Student: The target is a DUF4224 domain-containing protein from Herbaspirillum: MFLNDEELFELTGKQRASSQQKALNQMGITFRVRADGKTLVLKETIHQLFSEKPPSTPKREFKMNLEKAK

The starting binder is an antibody Fv: VH: QVQLVQSGAEVKKPGSSVKVSCKASGGSLSHIGISWVRQAPGQGLEWMGWISSFFDITNYAQKFQGRVIITADESSNTAYMELNSLKSEDTAVYYCAKSARGLNGEYLSLGDQILDIWGQGTMVTVSS VL: DIVLTQTPLSLPVSLGDQASISCRSSQSLLSSNGDNSLHWYLQKPGQSPKLLIYKASNRLSGVPDRFSGSGSGTDFTLKISRVEAEDLGVYFCSQSYGFRPLTFGAGTKLELK

A model of the two together, with the target as the first chain:
């Protein structure tokens, strides 16, 4: 499930796609850009960022900010 | 304006647990990120963790991972911090503080954890 | 974790003096959007910390203009142009870079000589 527009605004504080993408990069949150320029963020990506699970992919190849809460 | 009111002082024995409450008024916890920060007597500030009720996520400082549980109850507009396996080193004032969502006309991101409103603090004393 | 080093730890002053407090970060706090995720708090005796300055240089509404913050990247300064009695207490810098664990400097106690 992708974040809806309200959830994206709550996360980023921004409405413009370019501003949202800058905020997501600063937070270390993986996103995709749809063909029309819309920002797409999976809900699971947010929860994985705060997960204690071992990473299933190389952290730095996706520029994910993976710090385990311990 | 949002206000945060914490539960009263507690005296605990080593090995026990404490649960501190932080009741919000003037705003809903569903849109407020809450951090917990402690201060041992005569010492500096130490961030313990944080909760976002909107996203149902928590983040804990590594030092406290496995001992701290931060929760929120939206129906009572109250956040909680529970610290388990208490030691004498856990004697401190425990603060809740909210993350700012807007400052000087600028809306902030969830990651801009700037603590603009603080509770009054809760003294927790751990002694045998 | 990002380490913040404050100097001095104690700053004795007379009322009306200028005061200067340094905060140095173990890594850059400058983001690609030009923001520095470095904030300043004041804790007066017996009180909770209060936010003064956010993102290095922005005064919170209601904070007197005698307070100013500056710096970028790893080196930050808080200045008070004319110290008043209400300014006494412990000053903490804090960082909120990304979703990394928040950290604080050890504090600088501003006190009368």
């Amino acid at each position: 499930m992708f974040l809806n527009d309200e959830e994206l605004f709550e996360l980023t504080g921004k409405q413009r796609a370019s501003s949202q993408q800058k905020a997501l990069n600063q937070m270390g949150i993986t996103f995709r850009v749809r063909a029309d320029g819309k920002t797409l963020v999976l809900k699971e990506t947010i929860h994985q960022l705060f997960s204690e699970k071992p990473p299933s992919t190389p952290k730095r190849e996706f520029k994910m900010n993976l710090e385990k809460a311990k | 304006q949002v206000q945060l009111v914490q539960s009263g002082a507690e005296v605990k024995k080593p090995g026990s647990s404490v649960k501190v409450s932080c009741k919000a008024s003037g705003g809903s916890l569903s849109h407020i990120g809450i951090s917990w920060v402690r201060q041992a007597p005569g010492q500096g500030l130490e961030w313990m963790g944080w909760i976002s009720s909107f996203f149902d996520i928590t983040n804990y400082a590594q030092k406290f991972q496995g001992r701290v549980i931060i929760t929120a109850d939206e129906s009572s507009n109250t956040a909680y911090m529970e610290l388990n396996s208490l030691k004498s080193e856990d004697t401190a004032v425990y603060y809740c503080a909210k993350s700012a969502r807007g400052l000087n006309g600028e809306y902030l991101s969830l990651g801009d954890q700037i603590l603009d409103i603080w509770g009054q603090g809760t003294m927790v004393t751990v002694s045998s | 974790d990002i380490v913040l080093t404050q100097t001095p730890l104690s700053l004795p002053v007379s009322l009306g003096d200028q005061a200067s407090i340094s905060c140095r970060s173990s890594q850059s706090l400058l983001s690609s959007n030009g923001d520095n995720s470095l904030h300043w708090y004041l804790q007066k005796p017996g009180q909770s910390p209060k936010l003064l300055i956010y993102k290095a240089s922005n005064r919170l509404s209601g904070v007197p203009d005698r307070f100013s913050g500056s710096g970028s990247g790893t080196d930050f300064t808080l200045k008070i142009s004319r110290v008043e009695a209400e300014d006494l207490g412990v000053y903490f810098c804090s960082q909120s870079y990304g979703f990394r664990p928040l950290t604080f400097g050890a504090g600088t106690k501003l006190e009368l000589k």

Where do they meet?

Tutor: The site combines an acidic helical patch (Glu6, Glu7, Glu10), a hydrophobic surface (Leu11, Met27, Ile29, Ile46, Leu49, Phe50) and polar Gln26. Binder residues are marked HC or LC for heavy or light chain, each numbered sequentially; unmarked residues are the target's. All structures and binding effects here are computed, not measured.

Student: HC Phe54Leu + LC Leu60Ala + LC Phe99Ile: keep or toss?

Tutor: Toss; predicted binding worsens. HC Phe54 lies against the acidic patch, and LC Phe99 covers Met27, Ile29, Leu49 and Phe50. Smaller side chains may cover less, but the variant has no reliable pose to inspect.

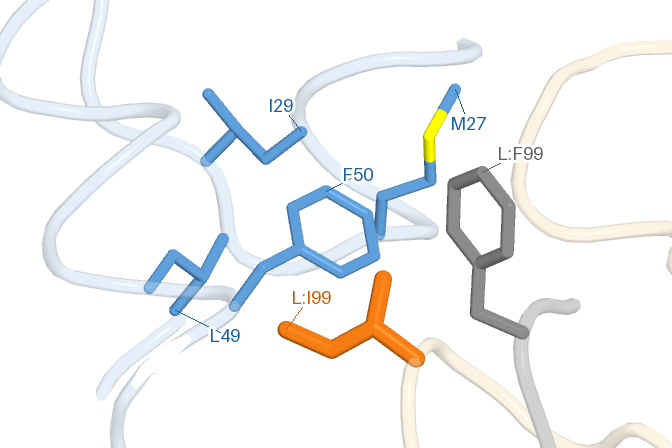
LC Phe99Ile beside Met27, Ile29, Leu49 and Phe50, with the old side chain gray, the new orange and target residues blue. These views use one predicted model apiece and draw its polar contacts as dashes; the description keeps to bonds found in a majority of the models.

Student: Any binding penalty from HC Thr58Ser + HC Asn59Asp + HC Leu110Ala + LC Arg100Lys?

Tutor: Yes, a large predicted one. In the baseline, HC Asn59 touches Phe50, and HC Leu110 meets Leu11 through both packing and a backbone hydrogen bond. Adding charge beside Phe50 or trimming the leucine could hurt, though the new arrangement is uncertain.

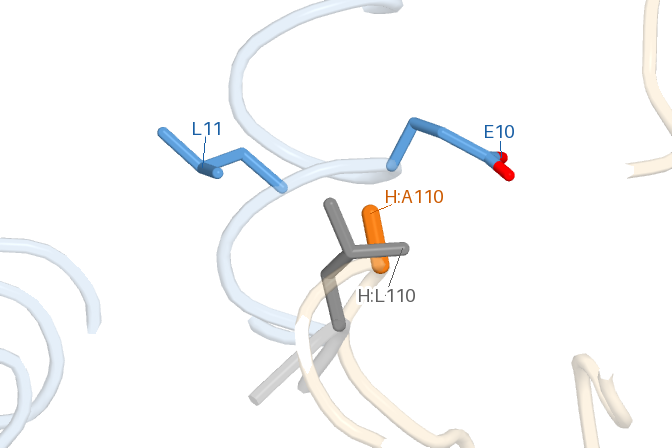
HC Leu110Ala beside Glu10 and Leu11.

Student: With HC Arg101Thr + HC Tyr107Pro, does the binder become less sticky?

Tutor: Yes, it is predicted to. Threonine cannot reproduce HC Arg101's salt bridge to Glu10. Proline replaces a ring resting against Phe9 and Gly13 and may distort CDR-H3. No dependable pose emerges to test either explanation.

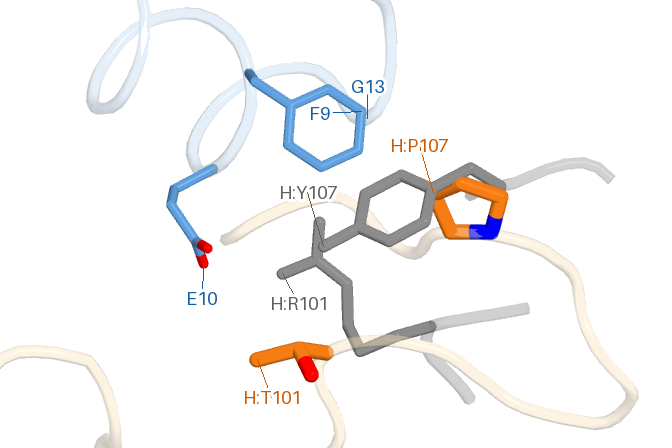
HC Tyr107Pro + HC Arg101Thr near Phe9, Glu10 and Gly13.

Student: Keep or toss HC Asn59Ile + HC Arg101Phe + LC Ser31Leu + LC Ser37Leu?

Tutor: Toss; computed binding is far worse, and the placement is unclear. Hydrophobic side chains replace polar ones facing Phe50, Glu10 and Gln26. Removing the charge opposite Glu10 is again a suspect.

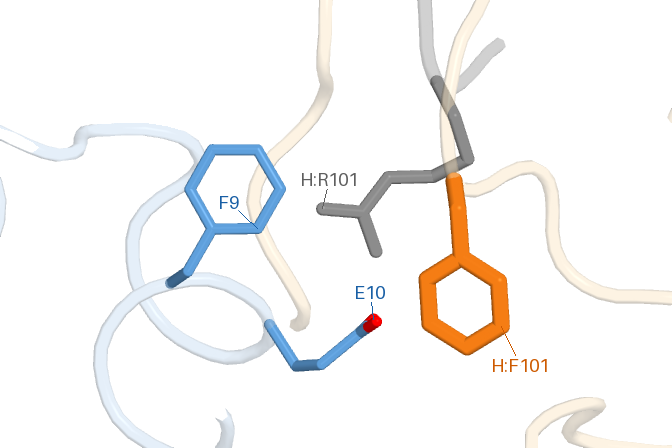
HC Arg101Phe beside Phe9 and Glu10.

Student: Does HC His31Lys + HC Phe54Tyr + HC Gly111Leu carry a penalty?

Tutor: None; it's a predicted bonus, and this step becomes the baseline. HC His31 only grazes Glu10, whereas lysine forms salt bridges with Glu6 and Glu10. HC Tyr54 keeps a ring against Glu7 and Glu10, and HC Leu111 reaches Leu11 and Phe50, which glycine does not. The pose shifts: HC Leu110's backbone bond moves from Leu11 to Glu10, and HC Ser109 bonds to Leu11's backbone. Both complementary charge and added hydrophobic bulk plausibly help.

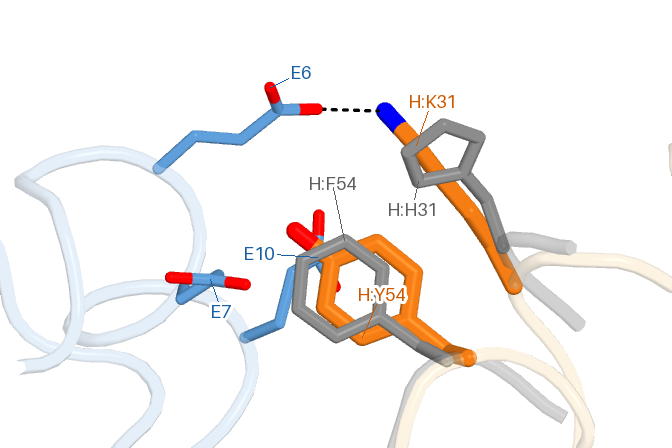
HC Phe54Tyr + HC His31Lys beside Glu6, Glu7 and Glu10.

Student: Is HC Phe55Leu + HC Leu111Met + LC Ser28Gly + LC Phe99Leu less sticky?

Tutor: Yes, far less in the prediction. HC Phe55 spans Leu11 and Ile46, while HC Leu111 and LC Phe99 both meet Phe50. Reshaping these hydrophobic contacts together may spoil the fit, but the pose is too uncertain to say.

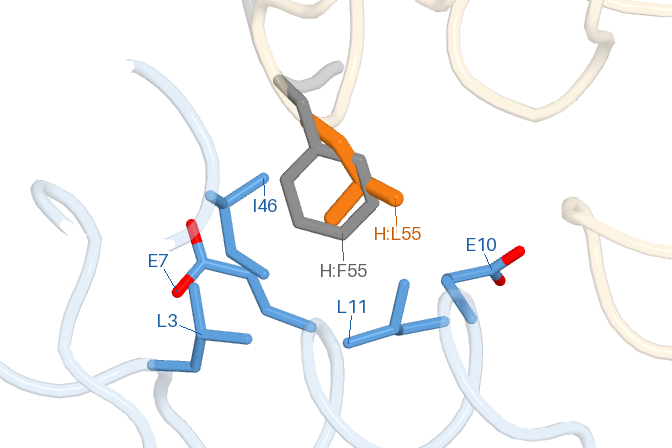
HC Phe55Leu near Leu3, Glu7, Glu10, Leu11 and Ile46.

Student: HC Leu111Val + LC Gln27Ile + LC Phe99Leu: keep or toss?

Tutor: Toss; modelled binding worsens. The shorter HC Val111 retains Leu11 but misses Phe50, and LC Leu99 gives up Leu49. LC position 27 stays off the interface. Thinner hydrophobic coverage may be the cost.

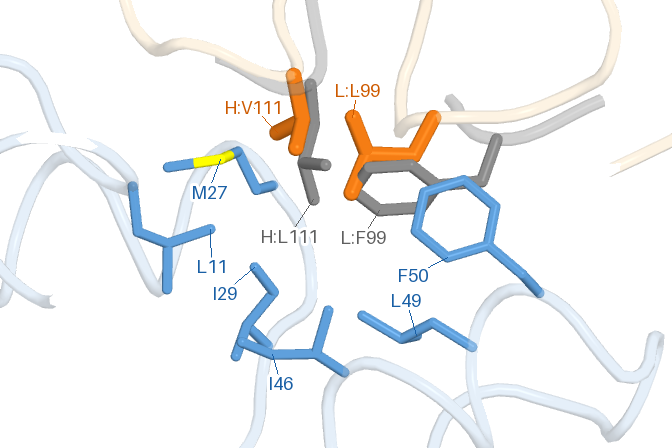
LC Phe99Leu + HC Leu111Val near Leu11, Met27, Ile29, Leu49 and Phe50.

Student: Any penalty from LC Ser31Leu + LC Phe99Leu?

Tutor: None; predicted binding improves, making this the baseline. LC Leu31 rests against Gln26, where serine has no stable contact. LC Ser32 takes over a Gln26 hydrogen bond from LC Asn33, and HC Gln65 gains one to Glu52. Yet LC Leu99 keeps only Phe50, and HC Leu111 loses Phe50, so coverage alone cannot explain the previous step. Both edits also appear in weaker variants, suggesting their companions matter.

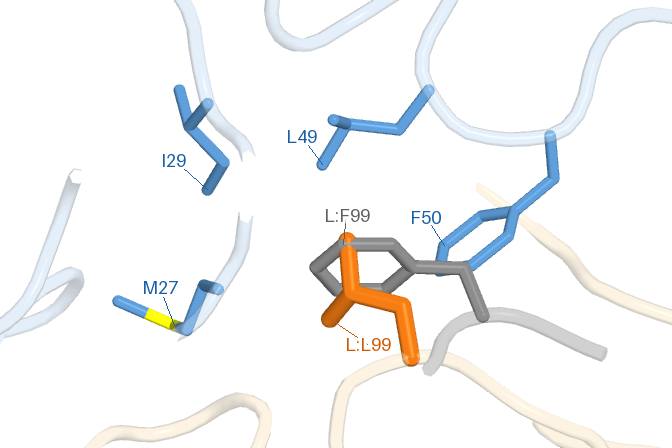
LC Phe99Leu beside Met27, Ile29, Leu49 and Phe50.

Student: Does HC Leu110Val + LC Leu31Asn + LC Asn33Ser make it less sticky?

Tutor: Yes, by prediction. HC Val110 preserves the Glu10 contacts, and both new LC residues still meet Gln26. However, LC Ser32 loses its Gln26 bond, and HC Phe55 trades Glu10 for Leu3. These small differences don't clearly explain the drop.

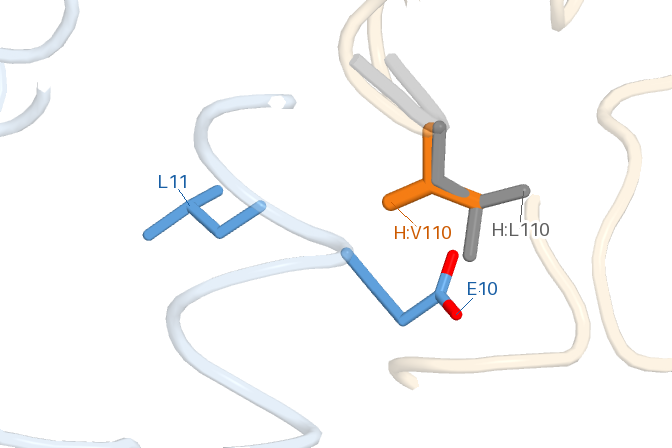
HC Leu110Val beside Glu10 and Leu11.

Student: Keep or toss HC Arg101His + HC Leu108Arg + HC Leu111Val?

Tutor: Toss; expected binding falls sharply, with no trustworthy pose. Histidine is shorter and mostly neutral, so probably a poor substitute in the Glu10 salt bridge. The other edits put charge near Gly13 and shorten a side chain touching Leu11.

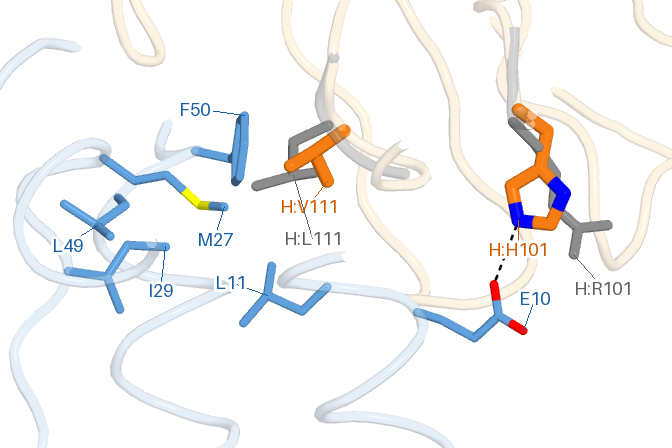
HC Leu111Val + HC Arg101His with Glu10, Leu11, Met27 and Phe50.

Student: Is there a penalty for HC Ser52Ala + HC Ile57Leu + HC Gly102Gln + LC Gly98Asn?

Tutor: No, a predicted bonus, so the baseline takes these edits. LC Asn98 hydrogen-bonds to Gln26's backbone, a contact glycine lacks. HC Leu57 keeps Ile46 and Phe50 but drops His47, and LC Leu99 gains Leu49, while the Glu52 bond disappears. HC Ala52 and HC Gln102 make no lasting contact. The new bond may help, though nothing isolates it.

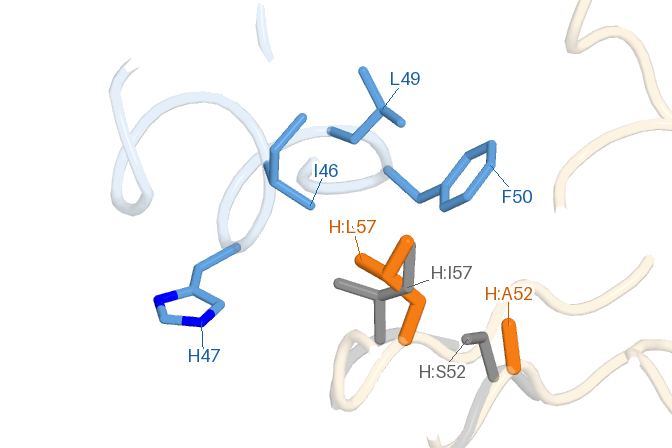
HC Ile57Leu + HC Ser52Ala near Ile46, His47, Leu49 and Phe50.

Student: With HC Arg101Lys + HC Tyr107Phe + LC Leu99Lys, is it less sticky?

Tutor: Yes, the prediction is weaker. HC Lys101 keeps the Glu10 salt bridge, but HC Lys31 loses its own. HC Phe107 still meets Phe9. LC Lys99 bonds to Met27's backbone, yet abandons Ile29 and brings charge near Leu49 and Phe50, where shedding water is probably costly.

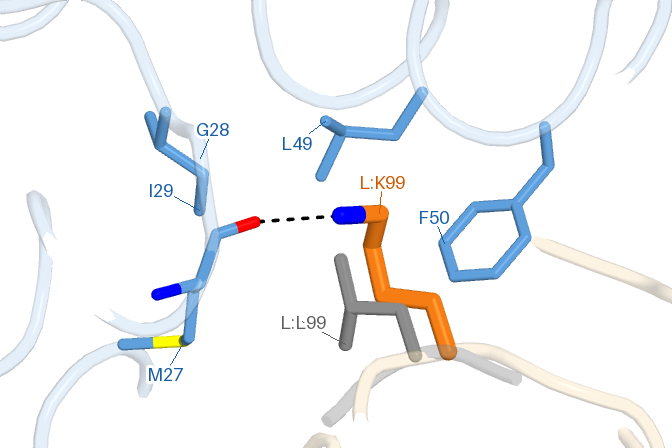
LC Leu99Lys beside Met27, Ile29, Leu49 and Phe50.

Student: HC Trp50Met + HC Asn59Met + HC Ser109Asn + LC Asn33Thr: keep or toss?

Tutor: Toss; predicted binding is much worse. HC Met50 loses tryptophan's contact with Phe50, although HC Met59 still touches that ring. HC Asn109 loses serine's bond to Leu11's backbone, LC Thr33 releases Gln26, and HC Leu111 leaves Leu11. These scattered losses probably add up.

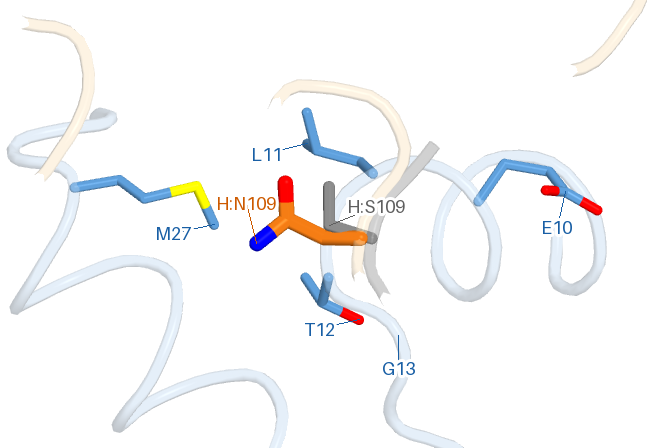
HC Ser109Asn near Glu10, Leu11, Thr12 and Met27.

Student: Any penalty from HC Ser109Arg + LC Ser32Tyr?

Tutor: Yes, a large computed penalty. Both serines make hydrogen bonds, HC Ser109 to Leu11's backbone and LC Ser32 to Gln26. Bulky replacements may not fit, though without a credible pose, crowding remains a guess.

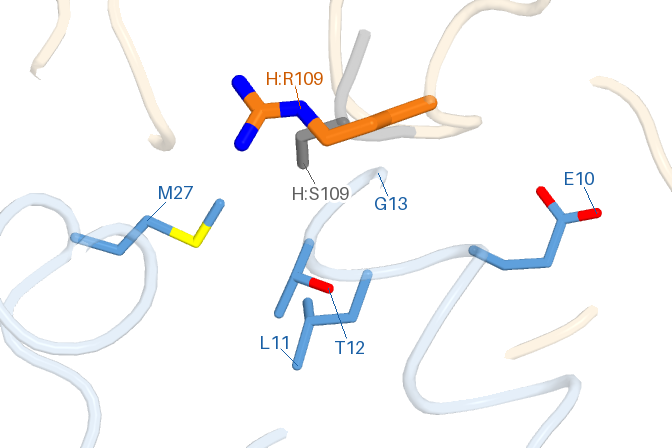
HC Ser109Arg near Glu10, Leu11, Thr12 and Met27.

Student: Does HC Leu57Tyr + HC Asn59His + LC Leu99Ile reduce stickiness?

Tutor: Yes, greatly, in the model. HC Tyr57 adds hydrogen bonds to the backbone of Lys43 and His47, and HC His59 to that of Phe50. But LC Ile99 loses Ile29 and Phe50, while LC Ser32 and LC Asn98 lose their Gln26 bonds. The HC gains apparently fail to offset the LC losses.

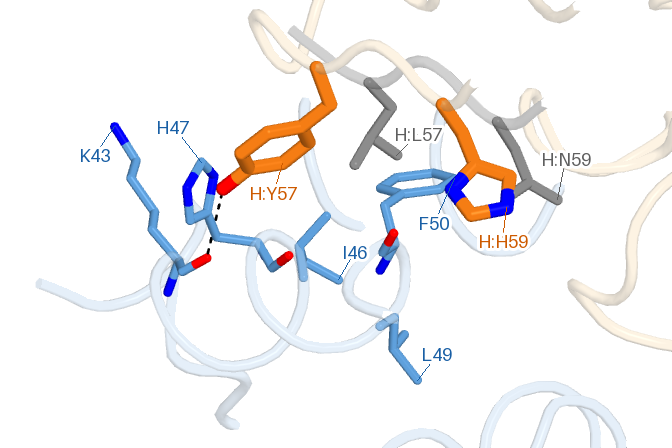
HC Leu57Tyr + HC Asn59His near Lys43, Ile46, His47 and Phe50.

Student: Which design comes out best?

Tutor: The baseline last updated with HC Ser52Ala + HC Ile57Leu + HC Gly102Gln + LC Gly98Asn. It is predicted to bind far better than the start, with a confidently modelled interface: VH: QVQLVQSGAEVKKPGSSVKVSCKASGGSLSKIGISWVRQAPGQGLEWMGWIASYFDLTNYAQKFQGRVIITADESSNTAYMELNSLKSEDTAVYYCAKSARQLNGEYLSLLDQILDIWGQGTMVTVSS VL: DIVLTQTPLSLPVSLGDQASISCRSSQSLLLSNGDNSLHWYLQKPGQSPKLLIYKASNRLSGVPDRFSGSGSGTDFTLKISRVEAEDLGVYFCSQSYNLRPLTFGAGTKLELK

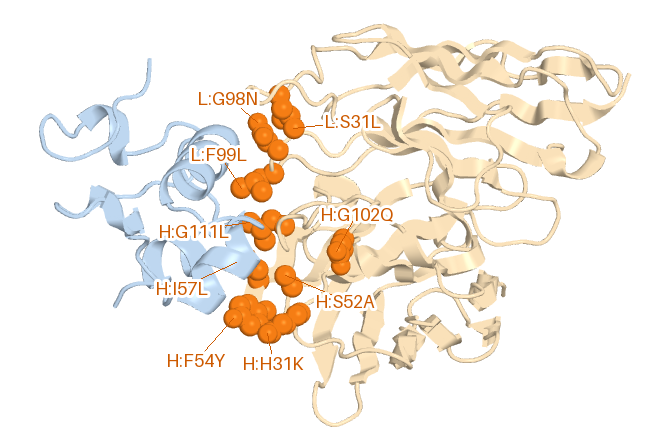
The final complex, with the target pale blue, the binder pale orange and changed side chains as orange spheres.

Student: What does this target want from a binder?

Tutor: The predictions favor positive charge at the acidic patch, from HC Lys31 and HC Arg101, with aromatic HC Tyr54 and HC Phe55 alongside. For the hydrophobic surface, they favor HC Trp50, HC Leu57, HC Leu111 and LC Leu99, with neutral HC Asn59 beside Phe50. In CDR-H3, HC Tyr107 meets Phe9, while small HC Ser109 and HC Leu110's backbone bond to the backbone of Leu11 and Glu10. Around Gln26, they favor LC Leu31 plus hydrogen bonds from LC Ser32, LC Asn33 and LC Asn98.

They disfavor losing the charge at HC 101, enlarging HC Ser109, putting isoleucine or lysine at LC 99, and gaining bonds on one side at the expense of the other. Since every step combines edits, these preferences remain inferences.